Student: The target is a DUF3284 domain-containing protein, or possibly one domain of it: MKIEKTLNIPAEFFYNKVIDSVIFDVRQATGKDLTRKQLKNFEYVKTFSKNSRAKIKIDEVVENQTYQFKTSTTKNDFVARYDIEPLTDSSCKVSYTETMKSFGFMQQMNDMVLGIVVGMFKRRHFKKMLTMIEQSY

The starting design is a 77-residue minibinder: QNPFFSIEKFHKMVQIIQIGGLSPESVVEFLEISIEMADSEKQKEVIEKMIKAVEEKDYSELLKLVEEFEEVEKEEQ

Predicted structure:
Amino acid sequence: MKIEKTLNIPAEFFYNKVIDSVIFDVRQATGKDLTRKQLKNFEYVKTFSKNSRAKIKIDEVVENQTYQFKTSTTKNDFVARYDIEPLTDSSCKVSYTETMKSFGFMQQMNDMVLGIVVGMFKRRHFKKMLTMIEQSY
Amino acid sequence: QNPFFSIEKFHKMVQIIQIGGLSPESVVEFLEISIEMADSEKQKEVIEKMIKAVEEKDYSELLKLVEEFEEVEKEEQ
């Protein structure tokens, strides 16, 4: 999946909102207050409802340009990546990409209908997230 | 609006599907979060019907509900 959108906010503002959320998530999961310099290659475990858990690795953190994380289970690795391109001093283009790096549940999608539903809401919620970040500026 | 709420929920939704794939259980958990992001009570009602359709494995109804949700969004814009 890949989604791109132009926002009427500086690249730095978008990056800062995402990174602040990442630092908060690490604190909630581990109790550790990381600095931005400490994020790259940091690994932590998250537990979800129904006691499912995964290892998160913060793969790339490039100031105002890139944030990438990997979600690992016993069956697969899943990579989510943001690329942020400044267009002007007050606008940027945000690209979000998801990739599967190993064999996993995405190849077990036997039901096209469930994939349509998940795809629709994932795109909708990402665009809503972008709008809310833009409106906070 | 607090964008941390939106960022956190989006990443949680992604991770639920990454972990559980398209199992009915994971899709239900995903849709429960989608209710929290709904813009209206009518959107919430359609998503609740989708959850029931997933639990019952009624995929023809689920497709109809996708169309219904899109119509609700158009009417609200």
């Amino acid at each position: 999946m890949k989604i791109e959108k132009t926002l009427n906010i500086p690249a730095e503002f978008f990056y800062n909102k995402v990174i602040d959320s990442v630092i908060f998530d690490v604190r909630q999961a581990t109790g550790k207050d990381l600095t931005r310099k400490q994020l790259k290659n940091f690994e932590y475990v998250k537990t979800f409802s129904k006691n499912s858990r995964a290892k998160i690795k913060i793969d790339e953190v490039v100031e105002n340009q890139t944030y990438q994380f990997k979600t690992s289970t016993t069956k697969n690795d899943f990579v989510a990546r943001y690329d942020i391109e400044p267009l002007t001093d007050s606008s940027c283009k945000v690209s979000y990409t998801e990739t599967m790096k190993s064999f996993g549940f995405m190849q077990q999608m036997n039901d096209m209908v469930l994939g349509i539903v998940v795809g629709m809401f994932k795109r909708r919620h990402f665009k809503k997230m972008l709008t809310m970040i833009e409106q906070s500026y | 609006q607090n964008p941390f709420f939106s960022i956190e929920k989006f990443h949680k939704m992604v991770q639920i599907i990454q972990i559980g794939g398209l199992s009915p259980e994971s899709v239900v958990e995903f849709l429960e979060i989608s209710i929290e992001m709904a813009d209206s009570e009518k959107q919430k009602e359609v998503i609740e019907k989708m959850i029931k359709a997933v639990e019952e494995k009624d995929y023809s109804e689920l497709l109809k509900l996708v169309e219904e949700f899109e119509e609700v969004e158009k009417e609200e814009q």

What does the site look like?

Tutor: The target offers a hydrophobic helical stretch from Val113 to Phe121, followed by the basic Lys122, Arg124 and Lys128. Its strands contribute aromatic residues such as Phe48 and Tyr82, and another helix presents Lys17, Ser21 and Phe24. All structures and binding outcomes here are computed predictions, not measurements.

Student: Would M37L hurt the binder's grip?

Tutor: No, predicted binding holds steady. In binder helix 2, leucine keeps methionine's packing against target His125 and the backbone hydrogen bond to Lys128, losing only the packing against that lysine. The starting design remains the incumbent, our best so far.

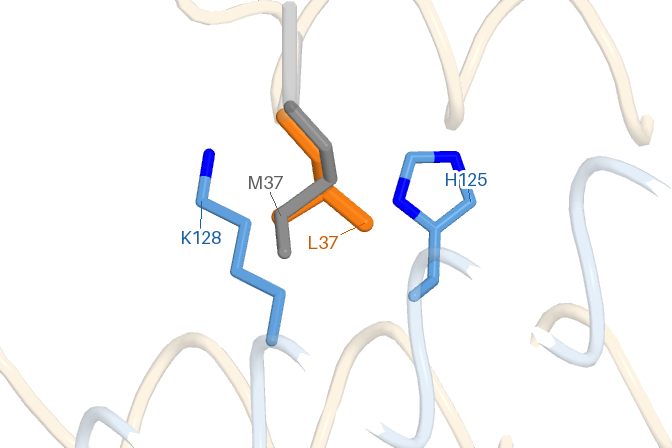
M37L beside target His125 and Lys128, with the old side chain gray, the new one orange and target residues blue. Dashes in these pictures mark polar contacts in a single prediction; the text counts only contacts that most of the models share.

Student: If Q1V and V66M were made together, would the binder lose grip?

Tutor: No, its modelled grip stays the same, so neither is kept. Binder position 1 only grazes target Met132 either way. In helix 4, Met66 reaches target Ile116 and Val117 as well as Met120, without evident benefit.

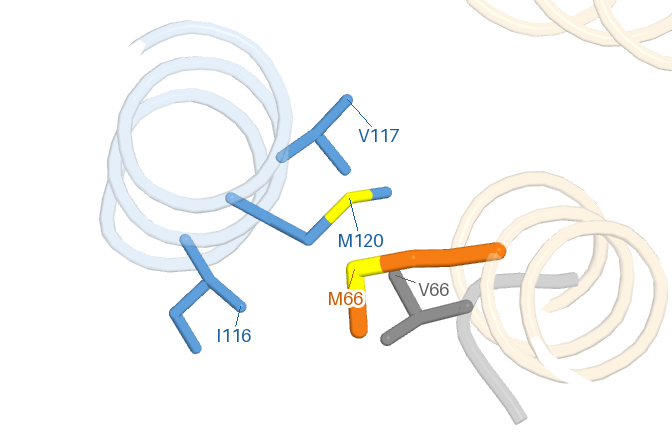
V66M with target Ile116, Val117 and Met120.

Student: Is I17V something I'd regret ordering?

Tutor: Not really; predicted binding is unchanged, and the incumbent stays. Both side chains rest on target Val118 from binder helix 1, so isoleucine's extra carbon seems dispensable.

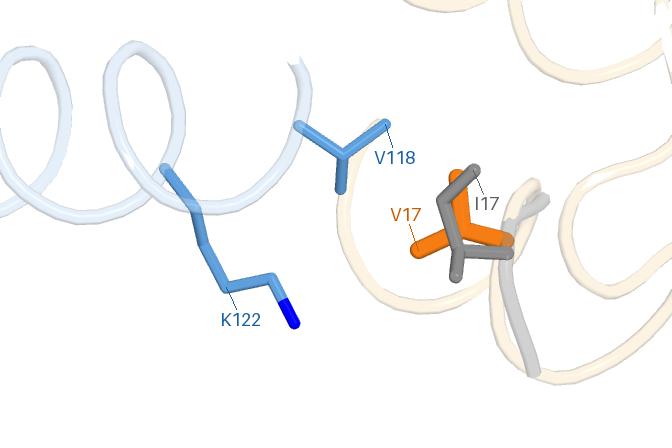
I17V near target Val118 and Lys122.

Student: Should D39P be considered a downgrade from the incumbent?

Tutor: No, it is predicted to be a lateral move, and is set aside. This binder loop loses its salt bridges to target Arg124 and Lys128, with proline just brushing the lysine. Those bridges may contribute little overall, as is common where water competes for charges.

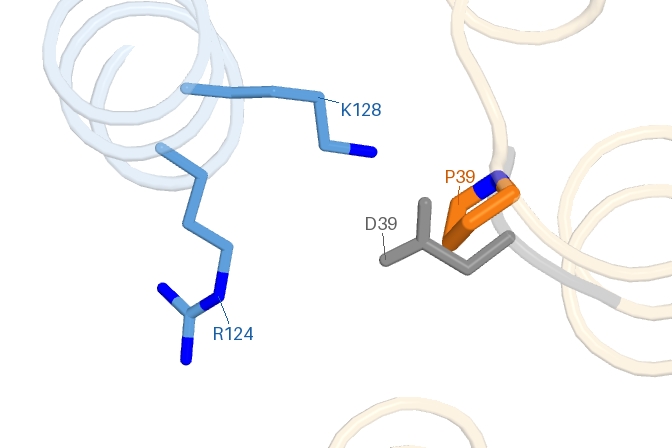
D39P beside target Arg124 and Lys128.

Student: Would I19V hurt the grip?

Tutor: No, it is predicted to improve it, making this variant the incumbent. In binder helix 1, valine still meets target Phe48 and Thr73 but leaves Ala54, while binder Leu22 gains contact with target Asp111. A smaller side chain may sit more easily against the strands, though the contacts don't establish why.

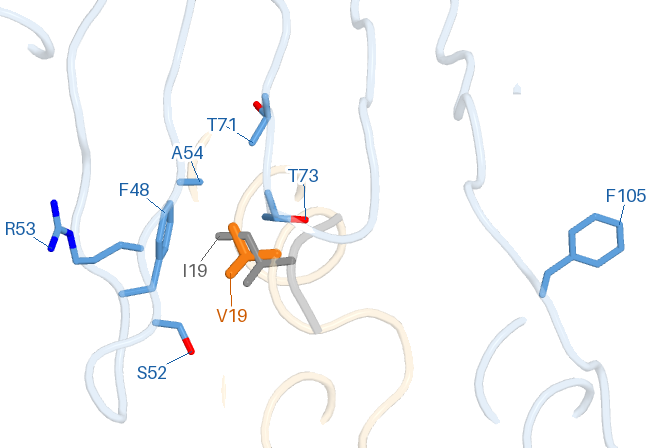
I19V among target residues including Phe48, Ala54, Thr71 and Thr73.

Student: If M50F were added, would the binder lose grip?

Tutor: No, its computed grip tightens, and the mutation is carried forward. From binder helix 3, methionine touches target Phe121, whereas phenylalanine covers Val117 too. A broad, rigid ring plausibly suits this greasy patch better than a flexible chain.

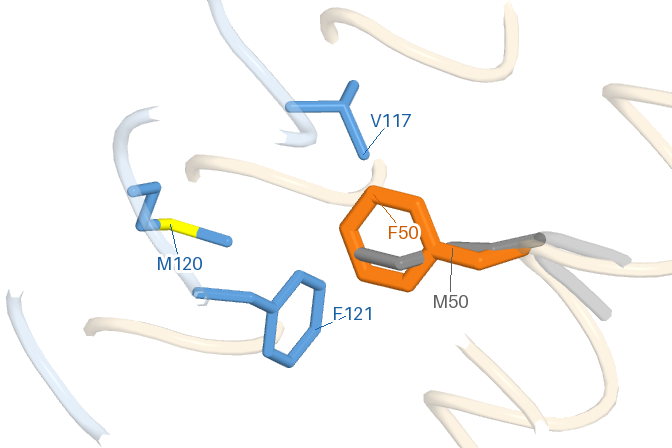
M50F with target Val117, Met120 and Phe121.

Student: Would I regret ordering M37V?

Tutor: Not really; expected binding is unchanged, so Met37 stays. Valine preserves the packing against target His125 and the backbone hydrogen bond to Lys128, which apparently need no long side chain.

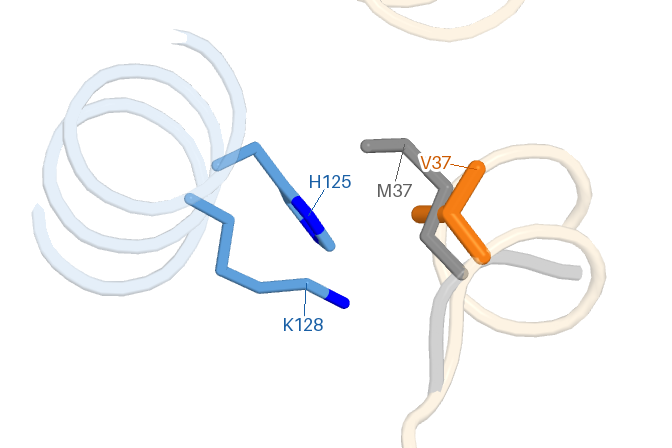
M37V beside target His125 and Lys128.

Student: Is M13A with Q15F a downgrade?

Tutor: No, a predicted upgrade, and both helix 1 mutations join the incumbent. Ala13 largely gives up methionine's contact with target His125. Binder Gln15 hydrogen-bonds to target Lys46 and lies against Phe48 and Phe69; phenylalanine instead covers target Phe48, Ala54 and Thr71. Burying that strand surface may outweigh the lost bond, but neither mutation can take sole credit.

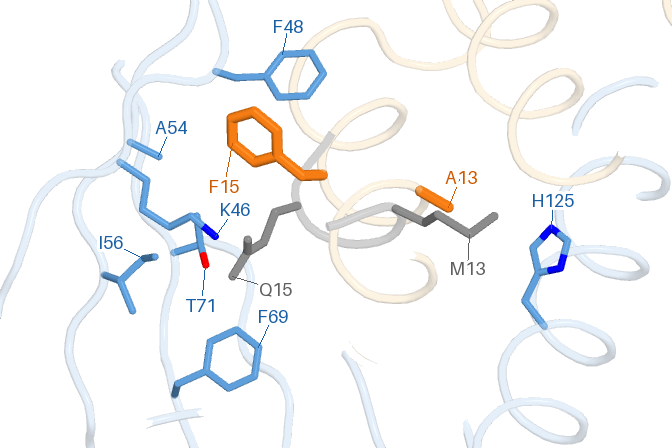
Q15F and M13A with target residues including Lys46, Phe48, Ala54, Thr71 and His125.

Student: Would M37L hurt the grip of this incumbent?

Tutor: No, binding is again predicted to hold steady, and methionine stays. Leucine keeps target His125 and loses the packing against Lys128, which seems to matter little.

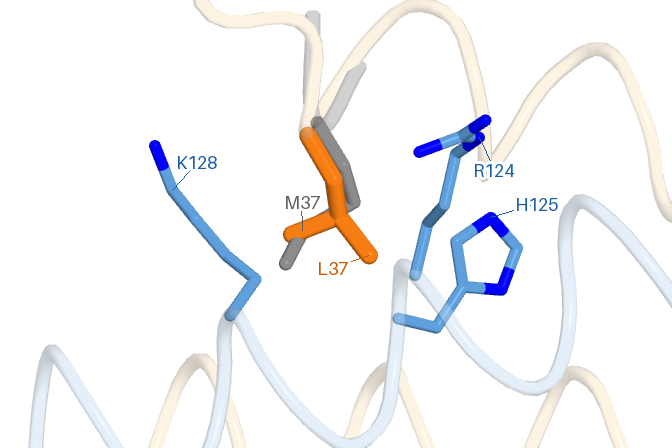
M37L near target Arg124, His125 and Lys128.

Student: If the binder carried F69Y, would it lose grip?

Tutor: No, its modelled grip stays the same, and phenylalanine is retained. This helix 4 ring keeps target Phe121 while trading Arg124 for Met120. The added hydroxyl finds no hydrogen-bond partner on the target.

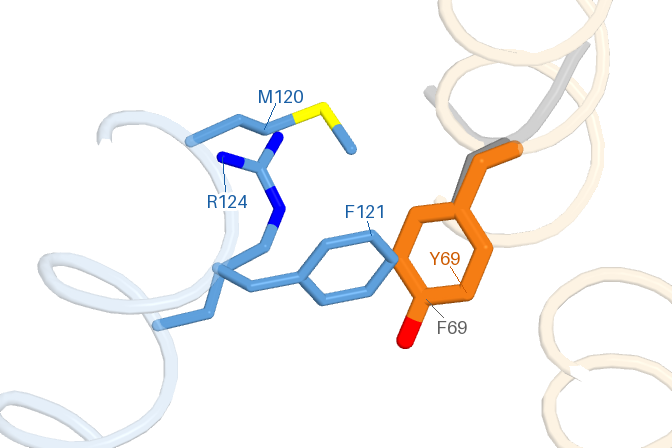
Binder F69Y with target Met120, Phe121 and Arg124.

Student: Is L63K an order I'd regret?

Tutor: Not really; predicted binding is unchanged, as is the incumbent. In binder helix 4, lysine leans on target Val113 as leucine does, presumably using the hydrocarbon part of its side chain.

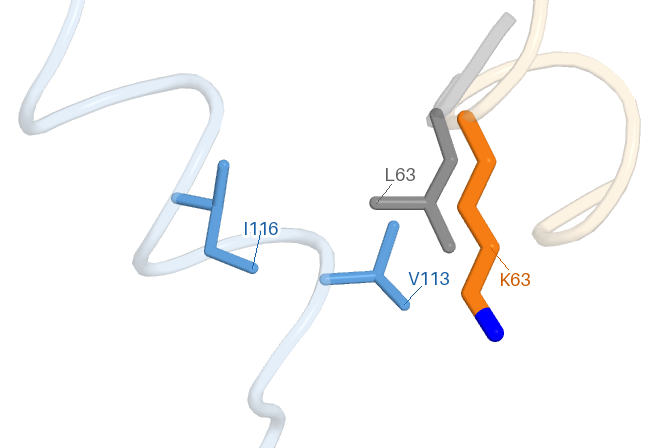
L63K near target Val113 and Ile116.

Student: Should S60K count as a downgrade?

Tutor: No, it is computed to be essentially a lateral move, and isn't kept. Neither residue at this helix 4 position makes lasting contact with the target.

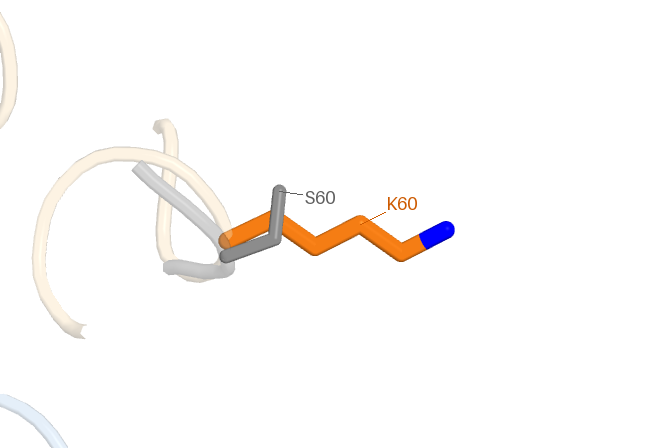
S60K, with no target residue close enough to draw.

Student: Would I7V with D39R hurt the grip?

Tutor: Yes, the pair is predicted to weaken binding and is dropped. In binder helix 1, Val7 keeps target Ser21, Met129 and Ile133 but loses Lys17. Binder Arg39 forfeits the salt bridge to target Lys128 and brings positive charge to a basic patch. Since proline is tolerated there, repulsion or the shorter residue 7 seems a likelier cause than the missing bridge.

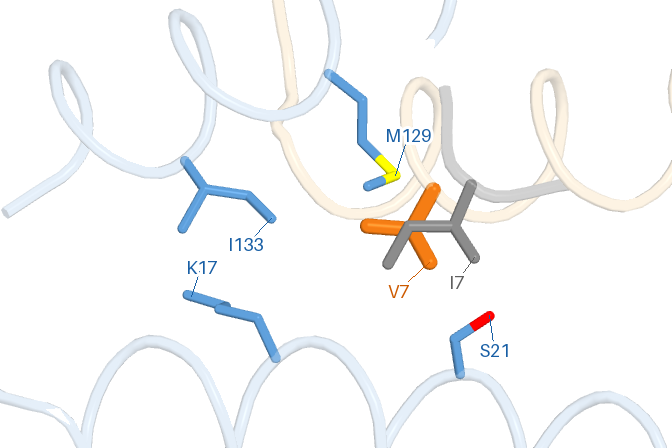
I7V with target Lys17, Ser21, Met129 and Ile133.

Student: If A38E and Y59V were made, would the binder lose grip?

Tutor: Yes, its predicted grip loosens, so the incumbent stands. In the binder loop, Ala38 only skims target Lys128, while glutamate forms salt bridges to it and Arg124. In helix 4, however, valine loses Tyr59's hydrogen bond to target Asp111 and its packing against Val113 and Leu114, merely grazing Asn110 and Val113. That loss may outweigh the bridges, though the effects aren't separated.

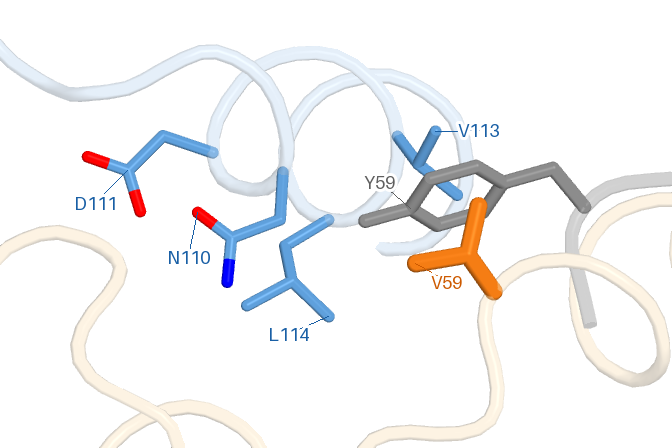
Y59V beside target Asn110, Asp111, Val113 and Leu114.

Student: Would I regret ordering F4Y?

Tutor: Not really; computed binding is unchanged, and Phe4 stays. From the binder's opening loop, either ring lies against target Lys17, Asp20, Ser21 and Phe24, so the hydroxyl seems to add nothing.

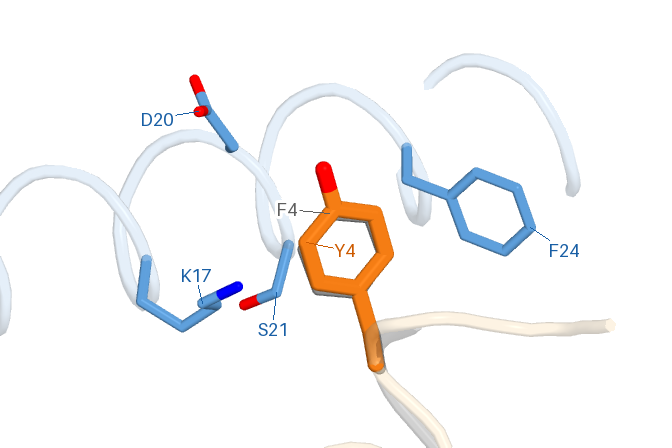
F4Y with target Lys17, Asp20, Ser21 and Phe24.

Student: Is F15Q with Y59F a downgrade from the incumbent?

Tutor: Yes, a predicted downgrade, and neither is kept. Binder Gln15 regains target Lys46 and Phe69 but gives up Ala54 and Thr71. Binder Phe59 still covers target Val113 and Leu114, yet lacks the hydroxyl that bonds to Asp111. This fits a preference for a ring at position 15, although either mutation could be responsible.

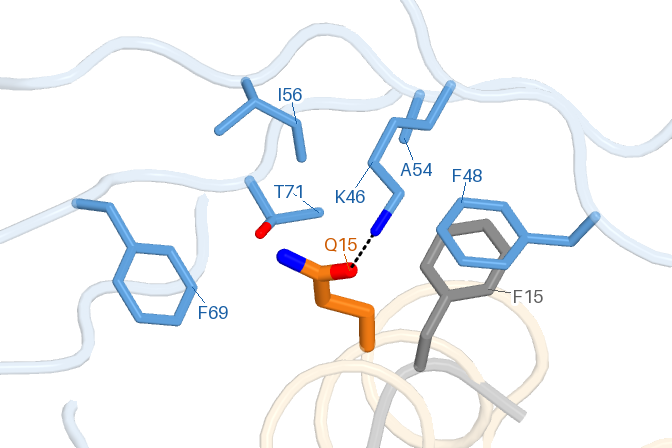
F15Q among target residues including Lys46, Phe48, Ala54, Phe69 and Thr71.

Student: Would F10Y with Y59K hurt the grip?

Tutor: No, modelled binding holds steady, so nothing is carried forward. In binder helix 1, Tyr10 keeps target Tyr96, His125 and Phe126, swaps Met129 for Lys122, and hydrogen-bonds to Glu98. Binder Lys59 lies against target Asn110 and Val113, losing Asp111 and Leu114. A gain might offset a loss, or both mutations might be harmless.

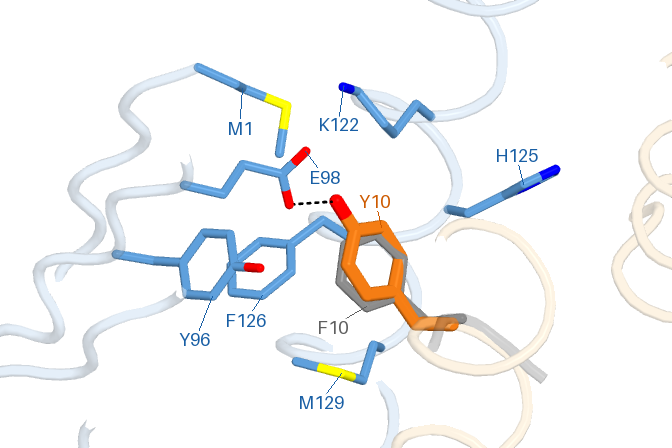
F10Y with target residues including Tyr96, Glu98, His125, Phe126 and Met129.

Student: If H11E and D39E were made, would the binder lose grip?

Tutor: Yes, a looser grip is expected, and the pair is dropped. In binder helix 1, His11 nestles against target Phe69 and Tyr82, hydrogen-bonding to the latter. Glutamate loses all this and sits near the like charge of target Asp25. Binder Glu39 still makes a salt bridge, to target Arg124 instead of Lys128, so H11E is the likelier cause, though it isn't isolated.

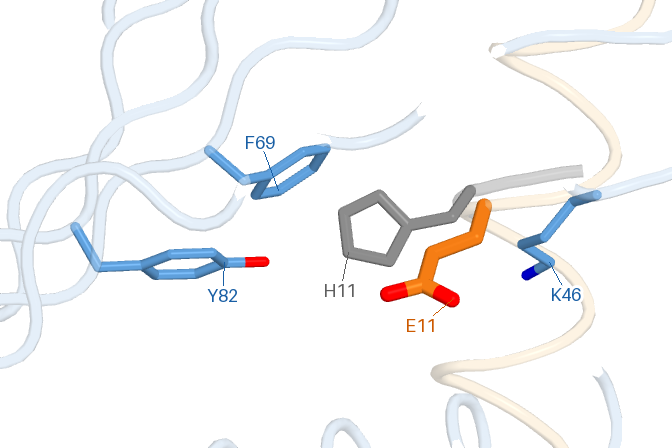
H11E with target Lys46, Phe69 and Tyr82.

Student: Which design comes out best overall?

Tutor: The one carrying M13A, Q15F, I19V and M50F, which is predicted to bind far better than the start, with a confidently modelled interface: QNPFFSIEKFHKAVFIIQVGGLSPESVVEFLEISIEMADSEKQKEVIEKFIKAVEEKDYSELLKLVEEFEEVEKEEQ

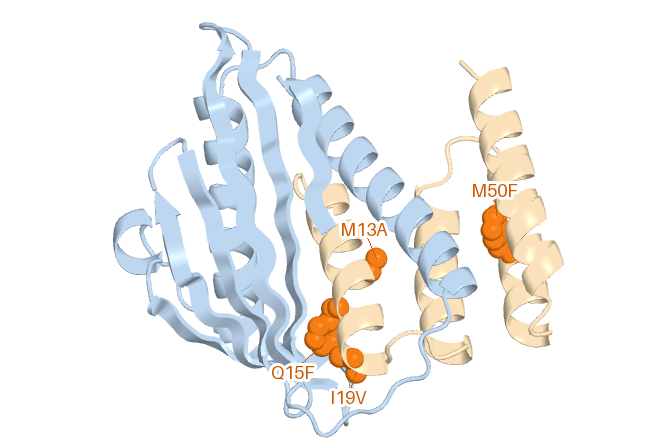
The whole final complex, with the target pale blue, the binder pale orange and the side chains that differ from the start as orange spheres.

Student: So what does this target want from a binder?

Tutor: The predictions favor broad hydrophobic coverage. On the target's helical stretch, that means an aromatic ring at binder position 50, supported by binder Leu22, Val27, Phe30 and Leu62, whose importance is inferred only from contacts. Against the strands, they favor a compact valine at 19 and probably phenylalanine at 15, alongside Ala13. The modelled interface also rests on binder Ile7, rings at 4, 10 and 69, and His11, Gln18 and Tyr59, which combine packing with hydrogen bonds.

Binder positions 17, 37, 60 and 63 tolerate the substitutions tried, and salt bridges from the loop at 38 and 39 show no clear benefit. On evidence from paired mutations, the predictions argue against an acid at 11, a positive charge at 39, glutamine at 15, and shrinking 7 or 59 to valine.